Designing a minibinder against the molybdopterin synthase sulfur carrier subunit

The target was the molybdopterin synthase sulfur carrier subunit from Pseudomonadota.

Target sequence: MLDILYFASFREALGQSQEQLPLASYKTVSCLLDDLATRGDAWQHALSANPNLQIAVNQTIADRSTQLNAGDEVAFFPPVTGG

Starting binder sequence: SPVTAEQLEKALEIFGAQLEKLKAQGEFLEKLPESEDTREFREKMRRHERLVREFRENLGDDKAVRRLFRQILEIYTEAQEVYRKIMRELARRQ

In silico complex, binder last:
């Protein structure tokens, strides 16, 4: 199982703060994002098609190539200007 | 595996940008009559600042920085929700 967390404006845009998914065939964060994108346009715009998306795995900064394992926590949050 | 220096630096950059946004939002809210929601926003902004300070003081403690990372994202999200509530209330008076 993966724990997926949504922060900041993503909670409102996606209508939830978290969910659990089976690890399935998600080898990387990119694979997970591709699956989430099949849910609709809101998911594509907020996450998979967002070049400025910020990603964390297990409470530390990650990226789309980061490998996923059972029990991982994946967090998605939007960028803030002035970084 | 422990959090790397690069990961810590990126986190601090993100948290710094969050605090700057909270300060700008707080300055705008000072133009409005004080309410329960504006007081709540200010308290959440102060908690965000305190948590980021604690993160900075504990960079060598892997468990602490991971715990604080999540807490900082949570409080920022809560502050943004309060701010949006205030903004929606203002828009309704149109």
């Amino acid at each position: 199982m993966l724990d997926i967390l949504y922060f900041a404006s993503f909670r409102e845009a996606l209508g939830q703060s978290q969910e659990q998914l089976p690890l399935a065939s998600y080898k990387t964060v990119s694979c997970l994002l591709d699956d989430l994108a099949t849910r609709g346009d809101a998911w594509q715009h907020a996450l998979s098609a967002n070049p400025n998306l910020q990603i964390a795995v297990n409470q530390t900064i990650a990226d789309r190539s980061t490998q996923l394992n059972a029990g991982d926590e994946v967090a998605f949050f939007p960028p803030v200007t002035g970084g | 595996s422990p959090v790397t220096a690069e990961q810590l630096e990126k986190a601090l950059e993100i948290f710094g940008a969050q605090l700057e946004k909270l300060k700008a939002q707080g300055e705008f809210l000072e133009k409005l009559p004080e309410s329960e929601d504006t007081r709540e926003f200010r308290e959440k902004m102060r908690r965000h600042e305190r948590l980021v300070r604690e993160f900075r003081e504990n960079l060598g403690d892997d468990k602490a920085v991971r715990r604080l990372f999540r807490q900082i994202l949570e409080i920022y999200t809560e502050a943004q929700e309060v701010y949006r509530k205030i903004m929606r209330e203002l828009a309704r008076r149109q």

All structures, gains and losses described here were computed rather than measured.

The first variant changed the binder's glutamate 13 to glutamine, arginine 66 to leucine, glutamate 74 to aspartate and arginine 84 to glutamate. The short version: much worse predicted binding. It could not be placed reliably on the target. In the starting design, Arg66 had hydrogen-bonded to the backbone of target Asn58, while Glu74 and Arg84 formed salt bridges with target Arg11 and Glu12. A leucine side chain cannot make that hydrogen bond, and Glu84 may have repelled its former partner. The starting design remained the baseline.

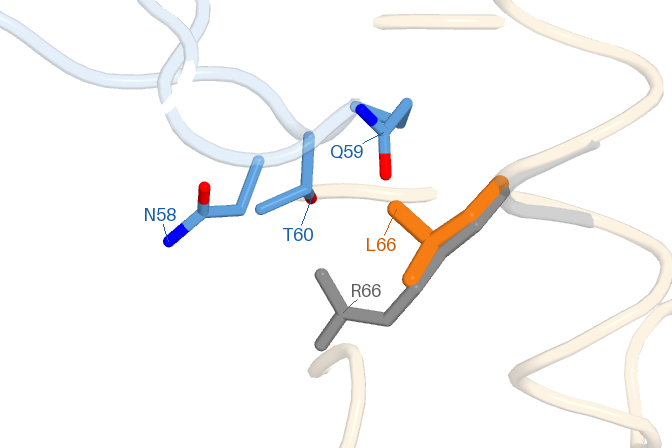
Arginine 66 to leucine, overlaid on the baseline pose, with the old side chain gray, the new one orange and target Asn58, Gln59 and Thr60 blue. These views use one predicted model apiece and draw its polar contacts as dashes; the description keeps to bonds found in a majority of the models.

Lysine 21 to histidine with glutamate 27 to arginine gave a large gain in predicted affinity. His21, on the binder's first helix, rested against target Val80 as the lysine had, and position 27 made no lasting target contact in either form. The contacts therefore did not explain the gain or show which substitution mattered. Both were carried forward into the new baseline.

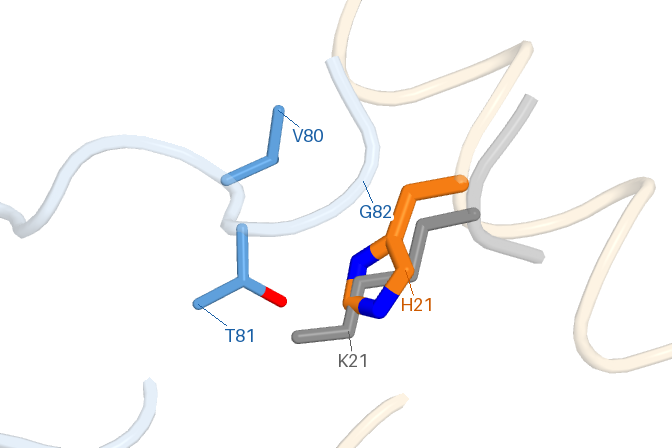
Lysine 21 to histidine, beside target Val80, Thr81 and Gly82.

The binder bearing arginine 66 to alanine and phenylalanine 69 to tryptophan was predicted to engage the target far less tightly than the baseline. No dependable complex emerged. Phe69, on the third helix, had nestled among target Ala56, Gln59, Thr60, Ile61 and Phe77. Tryptophan may have been too bulky there, while alanine removed the side chain that reached target Asn58.

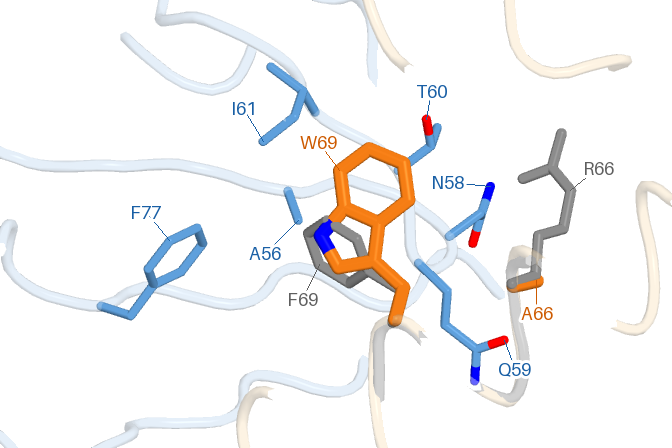
Phenylalanine 69 to tryptophan and arginine 66 to alanine, overlaid on the baseline pose near target Asn58, Gln59, Ile61 and Phe77.

Phenylalanine 69 to tyrosine plus tyrosine 76 to leucine greatly weakened predicted binding, leaving the binder's placement uncertain. Tyrosine adds a hydroxyl that may have been costly to bury near target Ile61 and Phe77. Leucine, meanwhile, replaced a ring that had leaned on target Ala8, so either change could have been responsible.

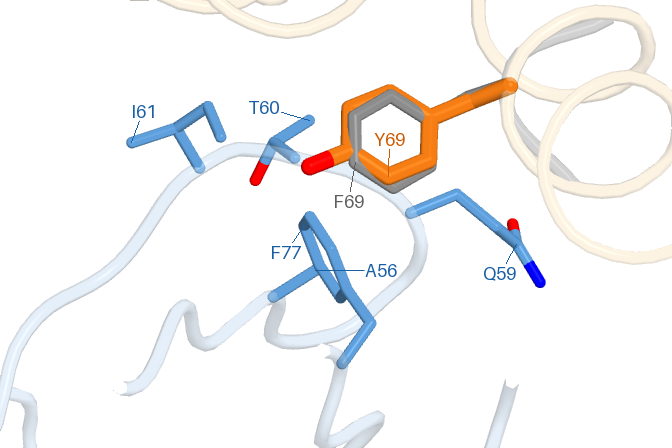
Phenylalanine 69 to tyrosine, among target Ala56, Gln59, Ile61 and Phe77.

The consequence of lysine 10 to tyrosine and isoleucine 14 to histidine was much weaker modelled binding, with no trustworthy arrangement of the two proteins. Lys10 had lain against target Ile61, and Ile14 against target Phe77. Rigid rings with polar atoms plausibly suited these greasy neighbors less well than the original aliphatic chains.

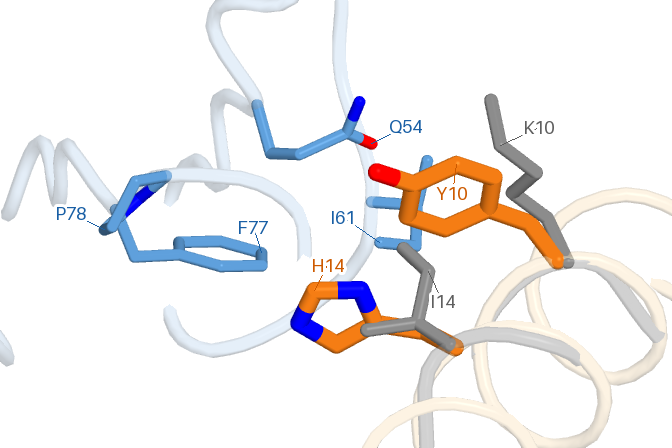
Lysine 10 to tyrosine and isoleucine 14 to histidine, overlaid on the baseline pose near target Gln54, Ile61 and Phe77.

Next came valine 3 to isoleucine, isoleucine 14 to phenylalanine, arginine 27 back to glutamate and threonine 77 to aspartate. In short, predicted binding was far worse. Phe14 reached beyond target Phe77 to Gln54 and Val80. Asp77 kept the hydrogen bond to the backbone of target Ala8 but lost threonine's packing against target Arg11. Elsewhere, binder Gln7 traded its hydrogen bond with target Ile61 for one with Thr60, and binder Tyr76 left target Ala8, suggesting a shifted fit.

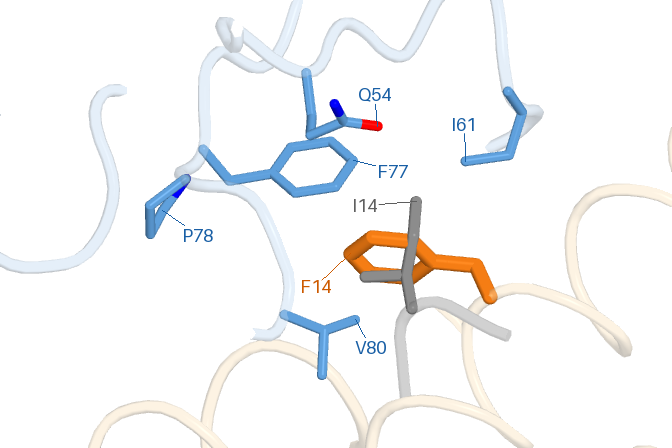
Isoleucine 14 to phenylalanine, beside target Gln54, Phe77 and Val80.

The variant with glutamine 7 to tyrosine and lysine 10 to asparagine showed a large loss in computed affinity and had no reliable docking position. Both original residues had touched target Ile61, with Gln7 hydrogen-bonding to its backbone. Tyrosine probably could not reproduce that geometry, and asparagine offers less hydrocarbon for packing than lysine.

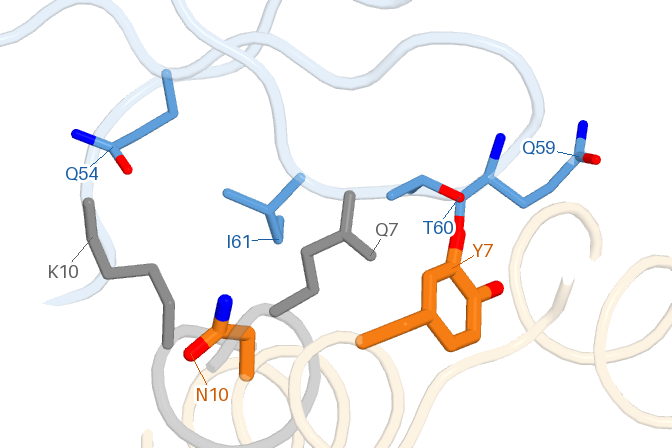
Glutamine 7 to tyrosine and lysine 10 to asparagine, near target Thr60 and Ile61.

With leucine 73 to methionine and arginine 88 to tyrosine, the binder was expected to hold the target far less tightly than the baseline. Met73 still lay against target Phe7 and Phe77, while Tyr88 gave up only a glancing contact with target Glu12. These small differences did not account for so large a drop, though methionine's flexibility or the lost positive charge may have contributed.

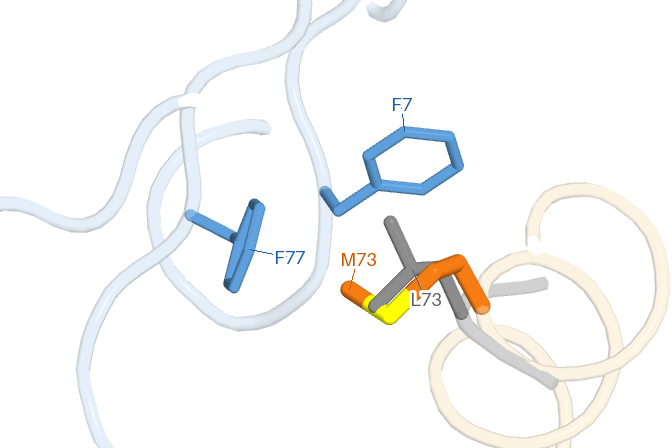
Leucine 73 to methionine, beside target Phe7 and Phe77.

Together, lysine 10 to glutamate, alanine 11 to methionine, threonine 77 to aspartate and arginine 84 to valine sharply weakened predicted binding. Glu10 still touched target Ile61, and Met11 added packing against target Thr60 and Ile61. However, Val84 could not form the salt bridge to target Glu12, Asp77 again lost contact with target Arg11, and binder Val3 and Tyr76 lost their partners. The losses apparently outweighed the extra packing.

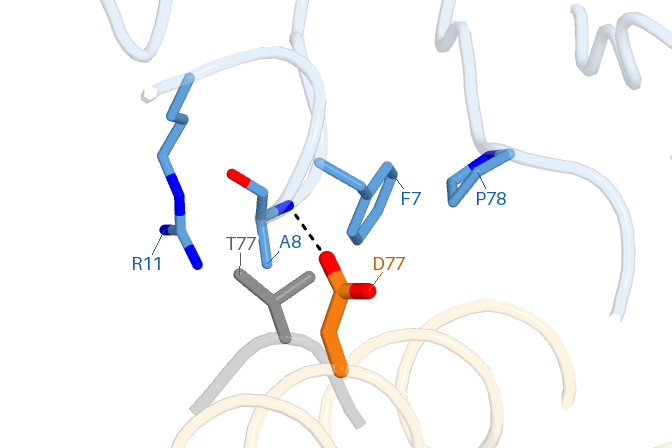
Threonine 77 to aspartate, near target Phe7, Ala8 and Arg11.

Combining glutamine 7 to glutamate, isoleucine 14 to phenylalanine, alanine 17 to methionine and threonine 77 to aspartate resulted in much weaker computed binding. The binding geometry was unresolved. Gln7 and Thr77 had both hydrogen-bonded to target backbone, and their charged replacements can accept hydrogen bonds but not donate them. Added bulk facing target Phe77 and Val80 may also have interfered.

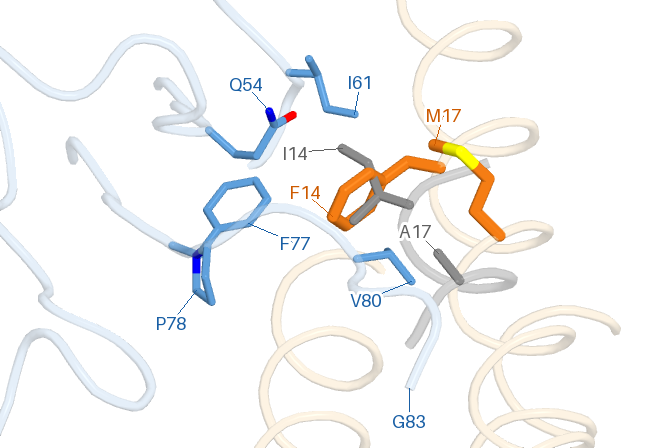
Isoleucine 14 to phenylalanine and alanine 17 to methionine, near target Gln54, Phe77 and Val80.

For glutamine 7 to glutamate, histidine 21 to tyrosine, arginine 66 to asparagine and leucine 73 to tyrosine, the short version was far worse predicted binding. No convincing complex formed. The substitutions altered the side chains bonded to the backbone of target Ile61 and Asn58, and Tyr73 may have crowded target Phe7 and Phe77 where leucine had fitted.

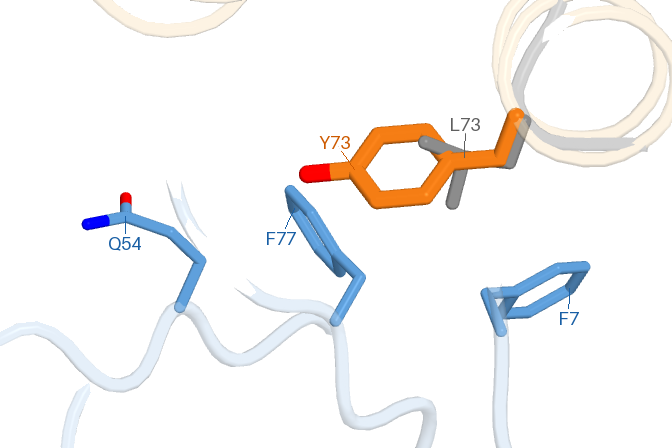
Leucine 73 to tyrosine, overlaid on the baseline pose beside target Phe7, Gln54 and Phe77.

Valine 3 to leucine with alanine 11 to leucine brought a large loss in predicted affinity, and the binder's position became doubtful. Val3, in the binder's opening loop, had rested on target Thr60, while Ala11 only grazed target Ile61. Leucine's shape may have fitted poorly at either site, but those modest contacts offered no clear explanation.

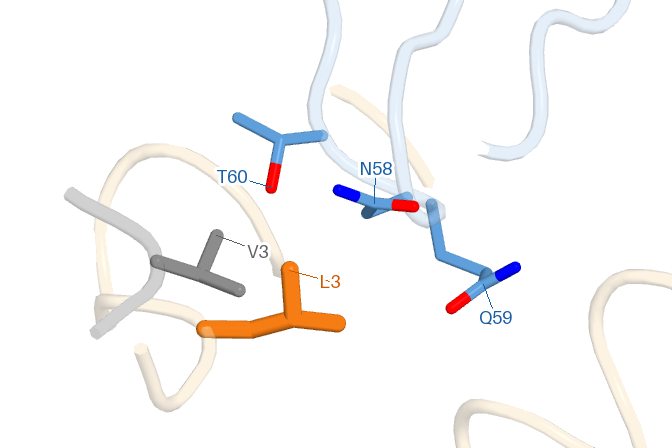
Valine 3 to leucine, near target Asn58, Gln59 and Thr60.

The binder bearing glutamate 30 to alanine, phenylalanine 69 to leucine, glutamine 80 to glutamate and methionine 87 to glutamate was predicted to engage the target more tightly than the baseline. Of these positions, only 69 touched the target consistently. Leucine kept target Gln59, Thr60 and Ile61 while releasing Ala56 and Phe77. Binder Ala11 now packed against target Ile61, and binder Arg66 against target Thr60. The smaller side chain may have let the helices settle against this target loop, although the other substitutions could have contributed. All four entered the baseline.

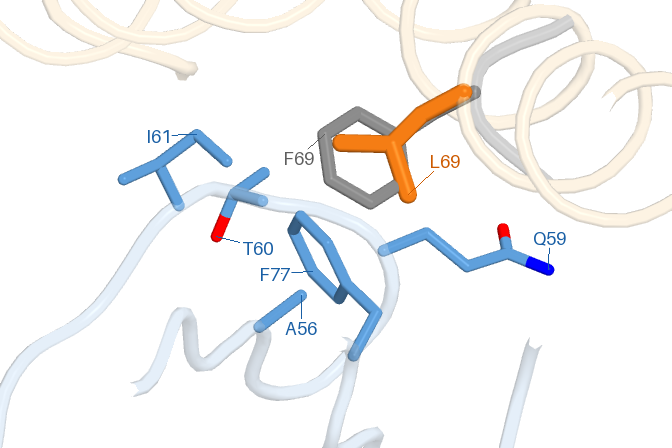
Phenylalanine 69 to leucine, among target Ala56, Gln59, Thr60, Ile61 and Phe77.

Alanine 5 to proline, lysine 31 to leucine, serine 35 to threonine and arginine 93 to glutamine together weakened predicted binding. None of these positions held a target contact before or after, yet binder Glu74 lost both its packing against target Phe7 and its salt bridge with target Arg11. The effect was presumably indirect, perhaps through a change in the binder's shape.

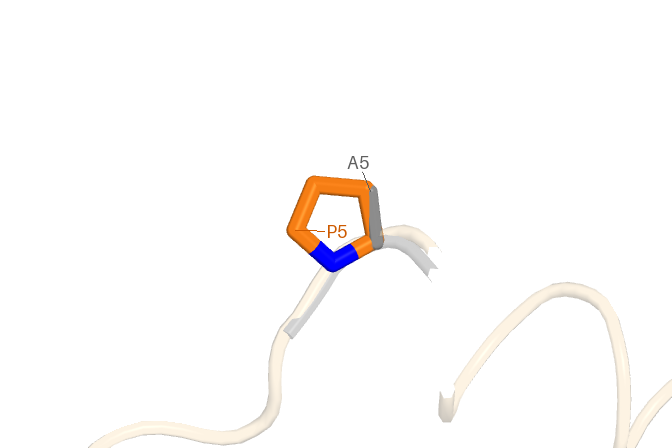
Alanine 5 to proline, with no target residue near enough to be drawn.

The consequence of glutamine 7 to asparagine and isoleucine 14 to glutamate was greatly weakened modelled binding. Asn7 preserved the bond to the backbone of target Ile61. Glu14 touched target Gln54 and Phe77, as isoleucine did in this baseline, and added a hydrogen bond to the backbone of target Val80. Stripping water from a charged group beside an aromatic ring may have cost more than that bond repaid.

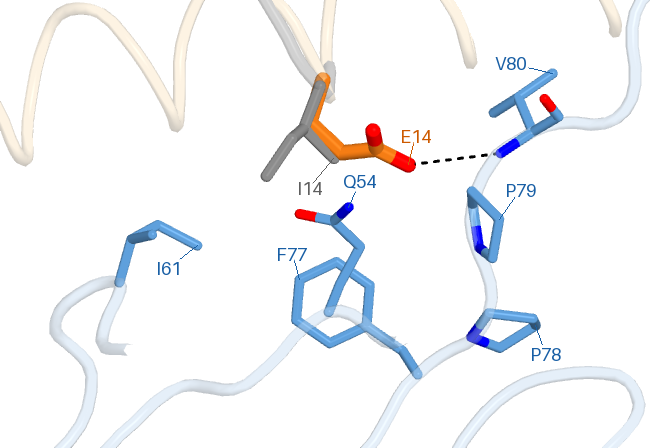
Isoleucine 14 to glutamate, beside target Gln54, Phe77 and Val80.

Isoleucine 14 to tyrosine with tyrosine 76 to tryptophan meant, in brief, far worse predicted binding. Tyr14 added contacts with target Pro79 and Val80 and a hydrogen bond to the backbone of target Pro78. Position 76 switched from target Ala8 to Val80, and binder Glu81 gained a salt bridge to target Arg11. But binder Arg66 and Glu74 lost their packing against target Thr60 and Phe7, respectively. The larger rings may have gained contacts by disturbing the overall fit.

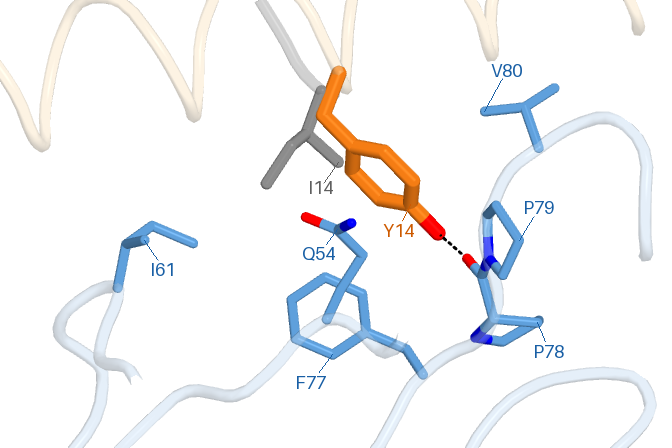
Isoleucine 14 to tyrosine, beside target Phe77, Pro78, Pro79 and Val80.

A variant combining alanine 11 to serine, arginine 66 to isoleucine, leucine 73 to threonine and glutamate 74 to phenylalanine showed a steep loss in computed affinity. It found no credible placement. The new side chains could supply neither the hydrogen bond to target Asn58 nor the salt bridge to target Arg11, and threonine probably covered target Phe7 and Phe77 less well than leucine.

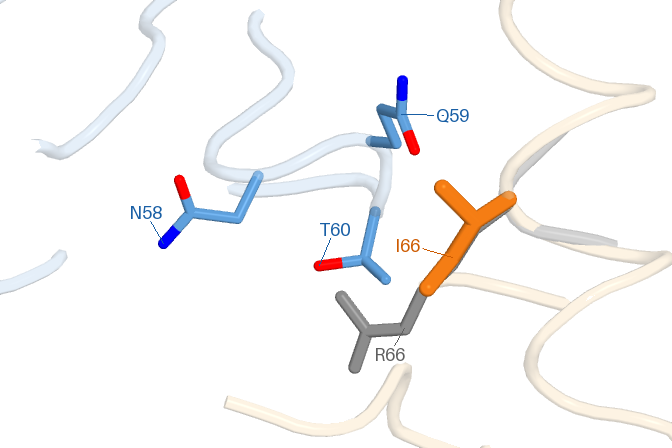
Arginine 66 to isoleucine, overlaid on the baseline pose near target Asn58, Gln59 and Thr60.

With glutamine 7 to methionine, arginine 66 to histidine, leucine 69 to glutamine and threonine 77 to isoleucine, the binder was expected to grip far less tightly than the baseline. Its orientation was uncertain. The side chains bonded to the backbone of target Ile61, Asn58 and Ala8 were all replaced, and a polar amide took over from hydrophobic Leu69, so several anchors probably failed together.

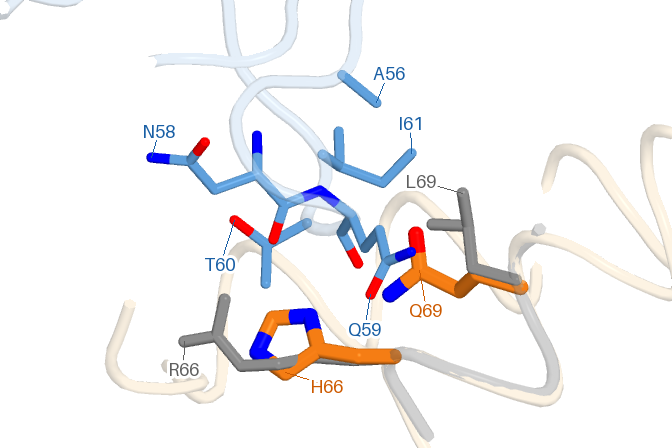
Leucine 69 to glutamine and arginine 66 to histidine, overlaid on the baseline pose near target Asn58, Gln59 and Ile61.

Arginine 70 to glutamine plus leucine 73 to tyrosine severely weakened predicted binding and yielded no dependable complex. Binder Arg70 had lain against target Leu5 and formed a salt bridge with target Glu73, a charge pairing that neutral glutamine cannot make. Tyrosine may again have been too large beside target Phe7 and Phe77.

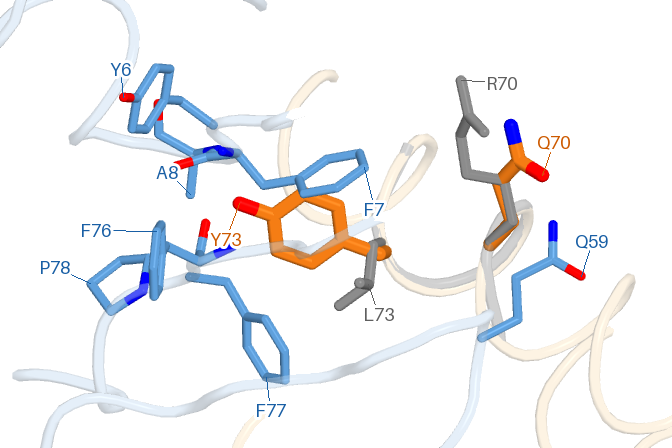
Leucine 73 to tyrosine and arginine 70 to glutamine, overlaid on the baseline pose near target Phe7, Gln59 and Phe77.

The best design overall carried lysine 21 to histidine, glutamate 27 to arginine, glutamate 30 to alanine, phenylalanine 69 to leucine, glutamine 80 to glutamate and methionine 87 to glutamate. It was predicted to bind far better than the starting design, with a confidently modelled interface.

Final binder sequence: SPVTAEQLEKALEIFGAQLEHLKAQGRFLAKLPESEDTREFREKMRRHERLVREFRENLGDDKAVRRLLRQILEIYTEAEEVYRKIERELARRQ

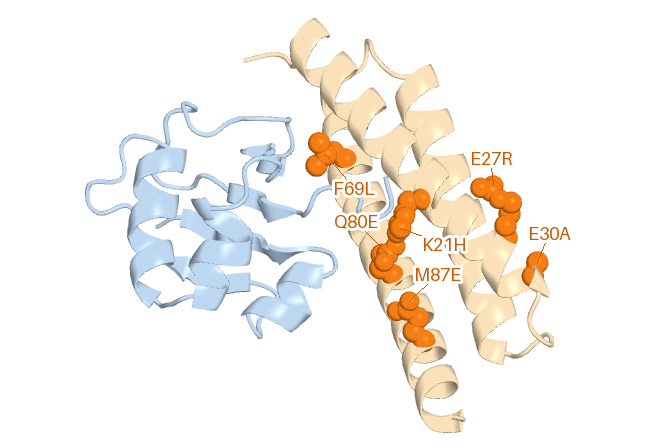
The whole final complex, with the target pale blue, the binder pale orange and side chains that differ from the start as orange spheres.

For this target, the predictions favored a hydrophobic center of medium-sized aliphatic side chains: binder Ile14 against target Gln54 and Phe77, Leu69 against the target loop from Gln59 to Ile61, and Leu73 against target Phe7 and Phe77. Around it, binder Val3, Lys10 and a small Ala11 lined the same loop, Tyr76 covered target Ala8, and binder Ala17, Gln18 and His21 met target Val80.

They also favored polar anchors, with binder Gln7, Arg66 and Thr77 hydrogen-bonding to the backbone of target Ile61, Asn58 and Ala8, respectively. Complementary charges completed the interface, pairing binder Arg70, Glu74 and Arg84 with target Glu73, Arg11 and Glu12.

Because substitutions always came in groups, each position's role remained an inference. Still, the predictions argued against rings or a negative charge at binder position 14, larger or more polar side chains at 69 and 73, aspartate at 77, and giving up the polar anchors. Extra contacts alone were a poor guide, since several variants touched new parts of the target and were still predicted to bind far worse.